The target is an ABM domain-containing protein from Alphaproteobacteria, possibly one domain of a longer chain: MIFEQATIQVAPEKAEAFEAAIASTAPLFRKAHGCTSLALERIVETPGRYVLRIGWNTVEDHTETFTKSADFAEFVATAGPFMTGTPSVIHVVSTTLF

The starting binder is an antibody Fv: VH: QVQLVQSGAEVKKPGSSVKVSCKASGGSFGTSIISWVRQAPGQGLEWMGWIFPRGSKTNYAQKFQGRVIITADESSNTAYMELNSLKSEDTAVYYCAKREYDYQYRGGRYIVRFKEIWGQGTMVTVSS VL: DIVLTQTPLSLPVSLGDQASISCRSSQSLVDSNGDSYLHWYLQKPGQSPKLLIYKVSNRASGVPDRFSGSGSGTDFTLKISRVEAEDLGVYFCSQGGEFFDITFGAGTKLELK

A model of the two together, with the target as the first chain:
């Protein structure tokens, strides 16, 4: 199971609106080929910083299929105005230990 | 070939409204930013607002808030700009411009590029 | 609101000269990723504006390499290494990141002496 971790910074005063905007994009991810889950994680130590955690069947489902899709463009149009810059992104394989 | 074709010149009376169309051919429409920019005779460029047609997301310049309505029809690849309560100061050439963003994932980040084309302009004259 | 101030407003040149146009922003245009969304346009007489340079230094398709852009933060420059007759017109700087407001400078008229 592959997870995308996108680290996002927004202005702290816009956090509530950003969270609502991200929630409104959930349907785009539900229909995305190879997408298995979506969660928004608020970083406690740093106000306005988040990890958007997205499950993918493969890395290429994210980086080649979704990134080139109209749904990705719509996601960027919806959430992008809140962001202070392009998110930093990694892909991880999770092993549940408990 | 990507092209933007605007509706023809208009002569309007003060207090009326004008609606200018901008038809895109080629390229994407729904996921592009369509901006409206005007230029009064002998003056510079003034951004009025843009639309992202998919989902009808708009952004208006503060000066035009409440007077401008920007819409888009994805089925005809056409954007519209309506300016209400016209004054003589609204006499200008009105341009649409289409900016198409391209995103590439590379080295742990997105690289953002864009292309942009402009329509031919529509002269709107406001006189009594 | 971001204000862009261009200098000079009029730039008389001879063909073959190097030309340099300045654009200063009232606030930093650098995003958290280090990108600046500062662009340059040329409007030739009787024509629509045409994008020359986007994101400080990237030439748009078909733009000759005699055009170059540089700068960071609040100070940006467009240079033309050898002015040709087809380069005459009004140059605008503009700012506008992804899905934000767009603003323009007042323009710089490049004209023959």
């Amino acid at each position: 199971m592959i997870f995308e971790q996108a680290t996002i910074q927004v202005a702290p005063e816009k956090a509530e609106a950003f969270e609502a905007a991200i929630a409104s994009t959930a349907p785009l991810f539900r229909k995305a080929h190879g997408c298995t889950s979506l969660a928004l994680e608020r970083i406690v130590e740093t106000p306005g910083r988040y990890v958007l955690r997205i499950g993918w069947n493969t890395v290429e489902d994210h980086t080649e299929t979704f990134t080139k899709s109209a749904d990705f463009a719509e996601f960027v149009a919806t959430a992008g105005p809140f962001m202070t810059g392009t998110p930093s992104v990694i892909h991880v394989v999770s092993t549940t230990l408990f | 070939q990507v092209q933007l074709v605007q509706s023809g010149a208009e002569v309007k009376k003060p207090g009326s409204s004008v609606k200018v169309s901008c038809k895109a051919s080629g390229g994407s429409f729904g996921t592009s930013i369509i901006s409206w920019v005007r230029q009064a005779p002998g003056q510079g460029l003034e951004w009025m607002g843009w639309i992202f047609p998919r989902g009808s997301k708009t952004n208006y310049a503060q000066k035009f808030q409440g007077r401008v309505i920007i819409t888009a029809d994805e089925s005809s690849n056409t954007a519209y700009m309506e300016l209400n309560s016209l004054k003589s100061e609204d006499t200008a050439v009105y341009y649409c411009a289409k900016r198409e963003y391209d995103y590439q994932y590379r080295g742990g980040r997105y690289i953002v590029r864009f292309k942009e084309i402009w329509g031919q302009g529509t002269m709107v004259t406001v006189s009594s | 609101d971001i204000v862009l101030t261009q200098t000079p407003l009029s730039l008389p040149v001879s063909l073959g000269d190097q030309a340099s146009i300045s654009c200063r922003s009232s606030q930093s245009l650098v995003d958290s990723n280090g990108d600046s969304y500062l662009h340059w346009y040329l409007q030739k007489p009787g024509q629509s504006p045409k994008l020359l340079i986007y994101k400080v230094s990237n030439r748009a398709s078909g733009v000759p390499d005699r055009f170059s852009g540089s700068g960071s933060g609040t100070d940006f420059t467009l240079k033309i290494s050898r002015v040709e007759a087809e380069d005459l017109g009004v140059y605008f700087c503009s700012q506008g990141g992804e899905f934000f407001d767009i603003t323009f400078g007042a323009g710089t008229k490049l004209e023959l002496k």

Numbering runs sequentially along each chain rather than by an antibody scheme. Binder residues carry the prefix VH or VL, and unprefixed residues belong to the target. All structures and binding outcomes here come from computation, not measurement.

The site centers on a helical stretch from A70 to P81, with acidic D71 and E74 beside nonpolar F72, A73, V76 and A77. CDR-H1, CDR-H2 and CDR-L3 lie against this surface. CDR-H3 reaches from it to H62, K68 and the strand carrying V89 and H91, while CDR-L1 meets the loop at G85 and T86. Each candidate is compared with the reference, the best design up to that point.

## Candidate 1: VH R54S

VH R54, in CDR-H2, forms salt bridges with D71 and E74 and packs against A70 and D71, though it also lies near the positive K31. With serine here, predicted affinity is much lower. The short side chain only grazes E74. The salt bridges are probably worth far more than any relief from repulsion by K31.

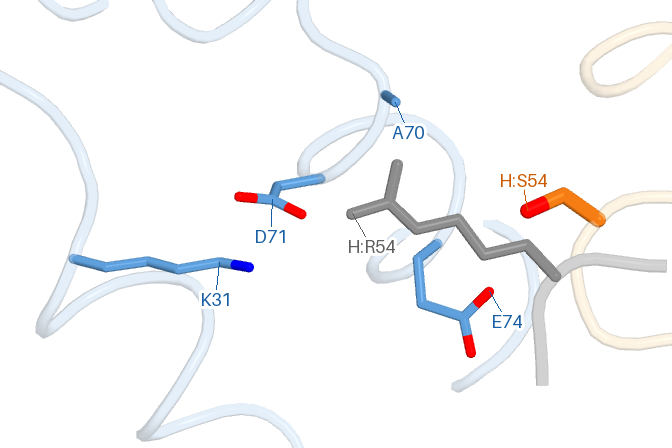
VH R54S near K31, A70, D71 and E74, with the old side chain in gray, the new one in orange and target residues in blue. Only one of the repeated predictions is pictured each time, with dashes for its possible hydrogen bonds; some don't hold up in repeat predictions, and the text doesn't count them.

## Candidate 2: VH R54D

The same arginine, paired with D71 and E74 in the reference, now becomes aspartate. This mutation is predicted to be severely damaging. The model cannot place the candidate with confidence, so its contacts are unknown. Presumably the salt bridges are lost, as with serine, and the acidic patch may also repel the new carboxylate.

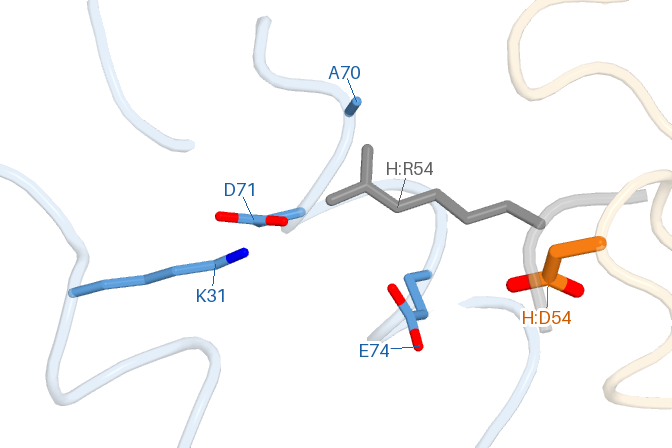
VH R54D with K31, A70, D71 and E74.

## Candidate 3: VL S32L

VL S32, in CDR-L1, makes only faint contact with T84 and G85. The leucine candidate ranks higher and becomes the reference.

VL L32 packs against the strand residues T7, I8 and S88, and its neighbors VL D31 and VL N33 gain hydrogen bonds to the T86 backbone. Some VH packing is lost, including VH Y103 on V76. A larger nonpolar side chain appears to bridge a gap to the strands and settle CDR-L1 against the target loop.

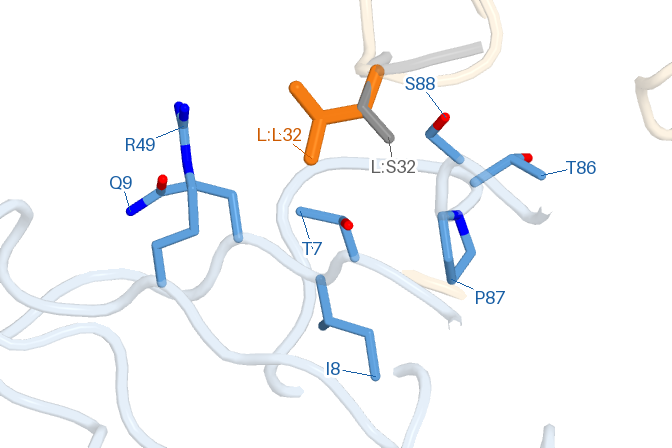
VL S32L with T7, I8, Q9, R49 and T86 to S88, the old binder laid onto the new pose.

## Candidate 4: VL L32N

Asparagine replaces the leucine that rests on T7, I8 and S88. The change is computed to be unfavorable. VL N32 merely brushes T84 and T86, and the backbone hydrogen bond between VL N33 and T86 disappears. Since asparagine is close to leucine in size, nonpolar character is likely part of what this position needs.

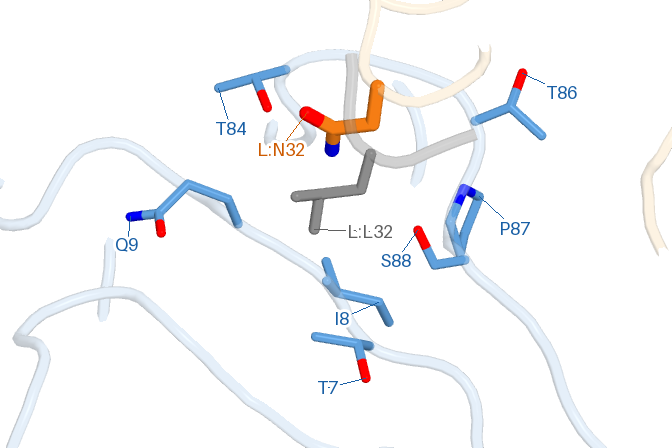
VL L32N with T7, I8, Q9, T84 and T86 to S88.

## Candidate 5: VL E98L

VL E98, in CDR-L3, lies against V76. Leucine in its place is predicted to strengthen binding, and this candidate takes over as the reference. VL L98 covers both V76 and A77, and VH Y103 regains its contact with V76. These target side chains offer a carboxylate no partner, so a hydrocarbon probably packs here at a lower cost in shed water.

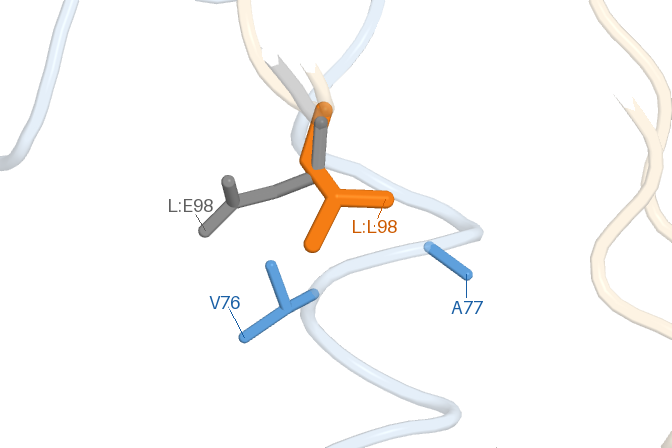
VL E98L beside V76 and A77.

## Candidate 6: VH V112Q

VH V112, in CDR-H3, has only marginal contact with T86. The glutamine candidate ranks lower. VH Q112 is just as peripheral, while contacts shift elsewhere: VL L32 trades I8 for Q9, VH K57 leaves A77, and VH G108 gains a backbone hydrogen bond with V89. These mixed changes do not clearly explain the result.

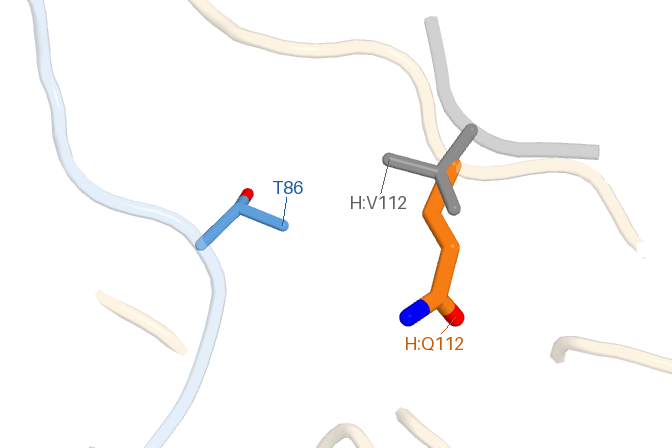
VH V112Q near T86.

## Candidate 7: VH Y103E

VH Y103, in CDR-H3, packs against F72 and V76 and hydrogen-bonds through its backbone to K68. Glutamate is predicted to weaken binding greatly. VH E103 retains only the F72 contact, and VH Y110 loses its own packing on F72. The likely cause is that a charged group has replaced an aromatic ring on a hydrophobic patch.

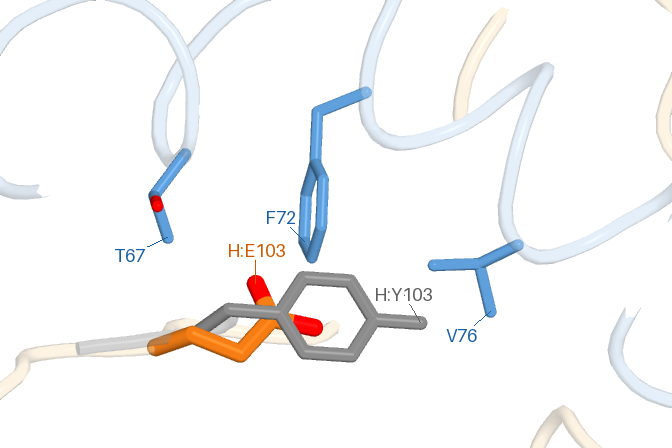
VH Y103E with T67, F72 and V76.

## Candidate 8: VH F52D

VH F52, in CDR-H2, lies across A73, E74 and A77. Aspartate here is computed to be highly unfavorable. VH D52 scarcely reaches A77, and both VH T31 and VH R54 lose contact with A70. The small alanines leave a flat surface suited to a ring, and aspartate probably fails to cover it while bringing negative charge toward E74.

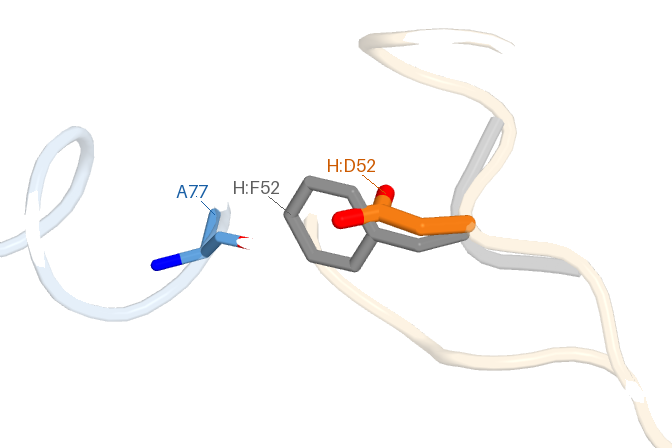
VH F52D near A77, the old binder laid onto the new pose.

## Candidate 9: VH F52Y

The phenylalanine over A73, E74 and A77 now gains a hydroxyl. Predicted affinity is lower, though the drop is smaller than with aspartate. VH Y52 touches the same residues, so the contacts alone do not account for it. One possibility is that the hydroxyl is partly buried without a hydrogen-bond partner.

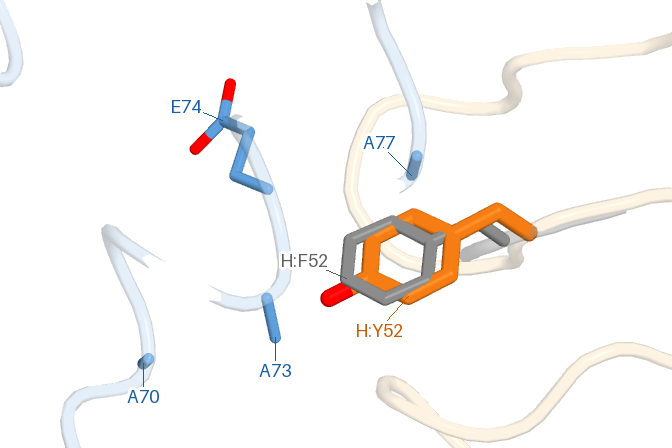
VH F52Y with A70, A73, E74 and A77.

## Candidate 10: VL L32W

Tryptophan takes the place of the leucine packed on T7, I8 and S88. This candidate ranks far lower, even though VL W32 keeps those contacts, adds Q9 and P87, and hydrogen-bonds to T84. Meanwhile, VL D31 loses packing and a hydrogen bond at T86, and VH W50 leaves P81. The bulky ring may be forcing its surroundings out of position, a reminder that a longer contact list need not mean a better fit.

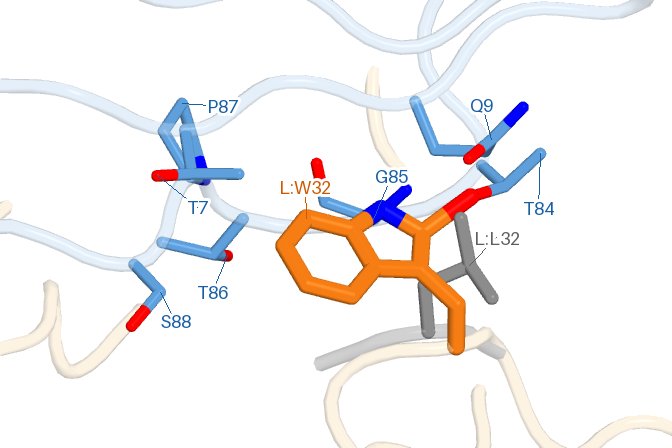
VL L32W with T7, Q9 and T84 to S88, the old binder laid onto the new pose.

## Candidate 11: VL Y37Q

VL Y37, in CDR-L1, hydrogen-bonds to T86. Glutamine is predicted to be tolerated, with no clear change, and the reference stays. VL Q37 hardly touches T86, and VL F99 loses contact with M83 and G85. The tyrosine's hydrogen bond seems dispensable, perhaps because other CDR-L1 residues also engage T86.

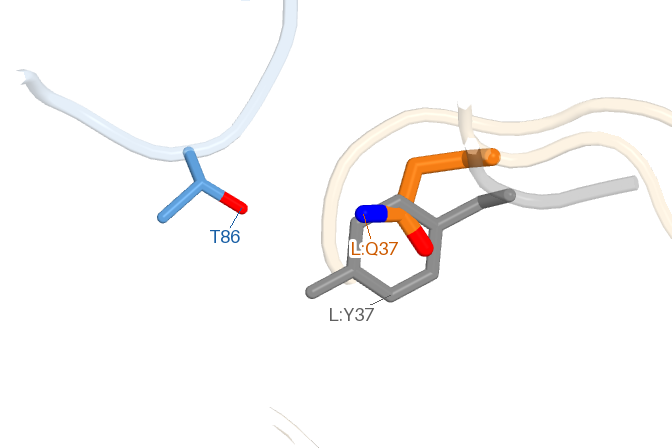
VL Y37Q beside T86.

## Candidate 12: VH I33Y

VH I33, in CDR-H1, has no consistent contact with the target. Tyrosine is predicted to be advantageous and is carried forward in the new reference.

VH Y33 packs on A77 and hydrogen-bonds to its backbone. VH R54 adds packing on E74, while VL F99 gives up V76. The longer side chain apparently spans a gap that isoleucine could not, and its hydroxyl, unlike that of VH Y52, finds a partner on the target.

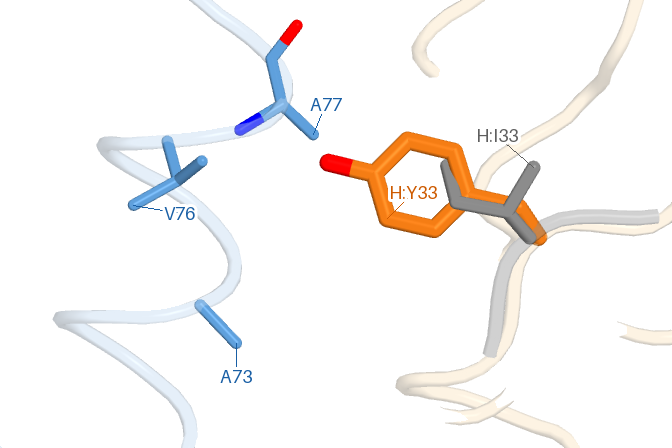
VH I33Y with A73, V76 and A77.

## Candidate 13: VH G108L

VH G108, in CDR-H3, only skims V89 in the reference. With leucine, predicted affinity is essentially unchanged, and the mutation is not kept. VH L108 makes a backbone hydrogen bond with V89, but glycine does so in some earlier models too. VH Y110 gains contacts with E4 and P87 while losing T86, so the rearrangements may simply offset one another.

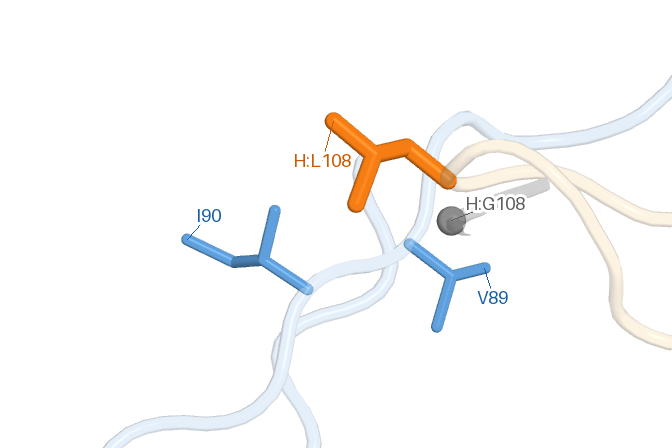
VH G108L beside V89 and I90.

## Candidate 14: VL F99Y

VL F99, in CDR-L3, packs along G80, M83, G85 and T86. The tyrosine candidate ranks level with the reference, which is retained. VL Y99 preserves this packing, adds T84 and hydrogen-bonds to T86, while VL D31 loses a hydrogen bond to that same threonine. One polar contact seems to have been exchanged for another.

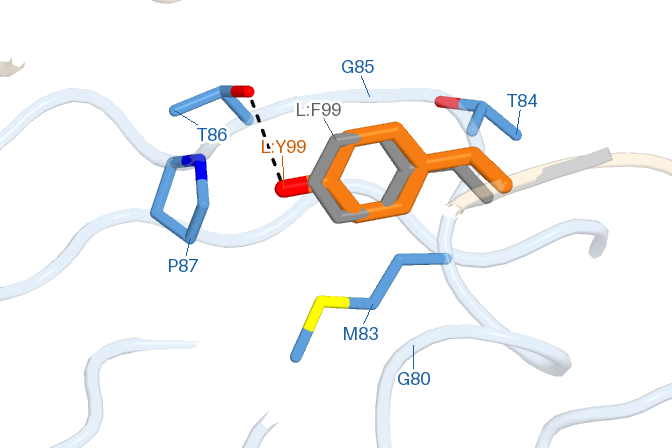
VL F99Y with G80 and M83 to P87.

## Candidate 15: VH Y110L

VH Y110, in CDR-H3, hydrogen-bonds to H62 and packs against F72, T86 and V89. Leucine is computed to be about neutral and is not adopted. VH L110 makes only light contact with T67 and T86. VH Y105 picks up H62 and T67 at the expense of its H91 packing and V89 hydrogen bond. That shift may compensate in part, but the contacts do not fully explain the tolerance.

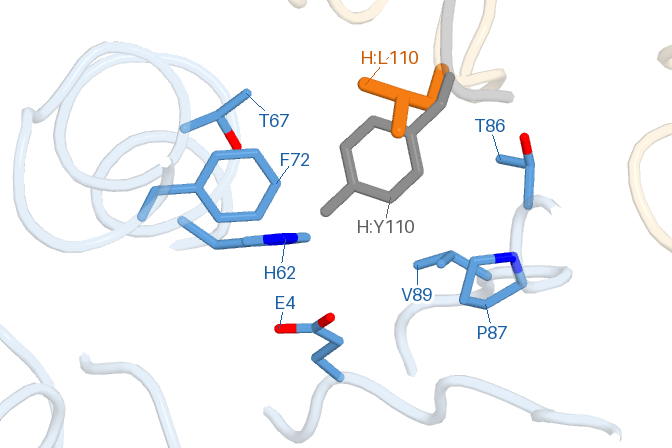
VH Y110L with E4, H62, T67, F72, T86, P87 and V89.

## The final design

The best design is candidate 12, which combines VL S32L, VL E98L and VH I33Y. It ranks far higher than the starting Fv, and its interface is predicted with confidence.

Its sequence is: VH: QVQLVQSGAEVKKPGSSVKVSCKASGGSFGTSYISWVRQAPGQGLEWMGWIFPRGSKTNYAQKFQGRVIITADESSNTAYMELNSLKSEDTAVYYCAKREYDYQYRGGRYIVRFKEIWGQGTMVTVSS VL: DIVLTQTPLSLPVSLGDQASISCRSSQSLVDLNGDSYLHWYLQKPGQSPKLLIYKVSNRASGVPDRFSGSGSGTDFTLKISRVEAEDLGVYFCSQGGLFFDITFGAGTKLELK

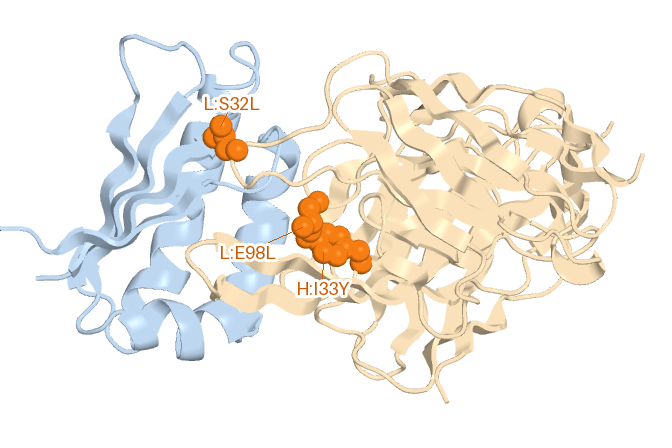
The whole final complex, with the target in pale blue, the binder in pale orange and side chains that differ from the start as orange spheres.

## What this target wants

The predictions favor a binder anchored on the helical surface from A70 to A77. They call for arginine at VH 54 to pair with D71 and E74, phenylalanine at VH 52 over A73 and A77, and tyrosine at VH 103 against F72 and V76. Around this core, they favor leucine at VL 98 on V76 and tyrosine at VH 33 to reach the A77 backbone. At the strands near T7 and I8, the preference at VL 32 is for a medium-sized nonpolar side chain, with leucine ahead of serine, asparagine and tryptophan.

The computed results argue against removing the positive charge at VH 54 or placing acidic residues on the nonpolar helix surface. They also disfavor an added hydroxyl at VH 52, excess bulk at VL 32 and glutamine at VH 112. VL 37, VL 99, VH 108 and VH 110 each tolerate the one substitution tried, without predicted gain.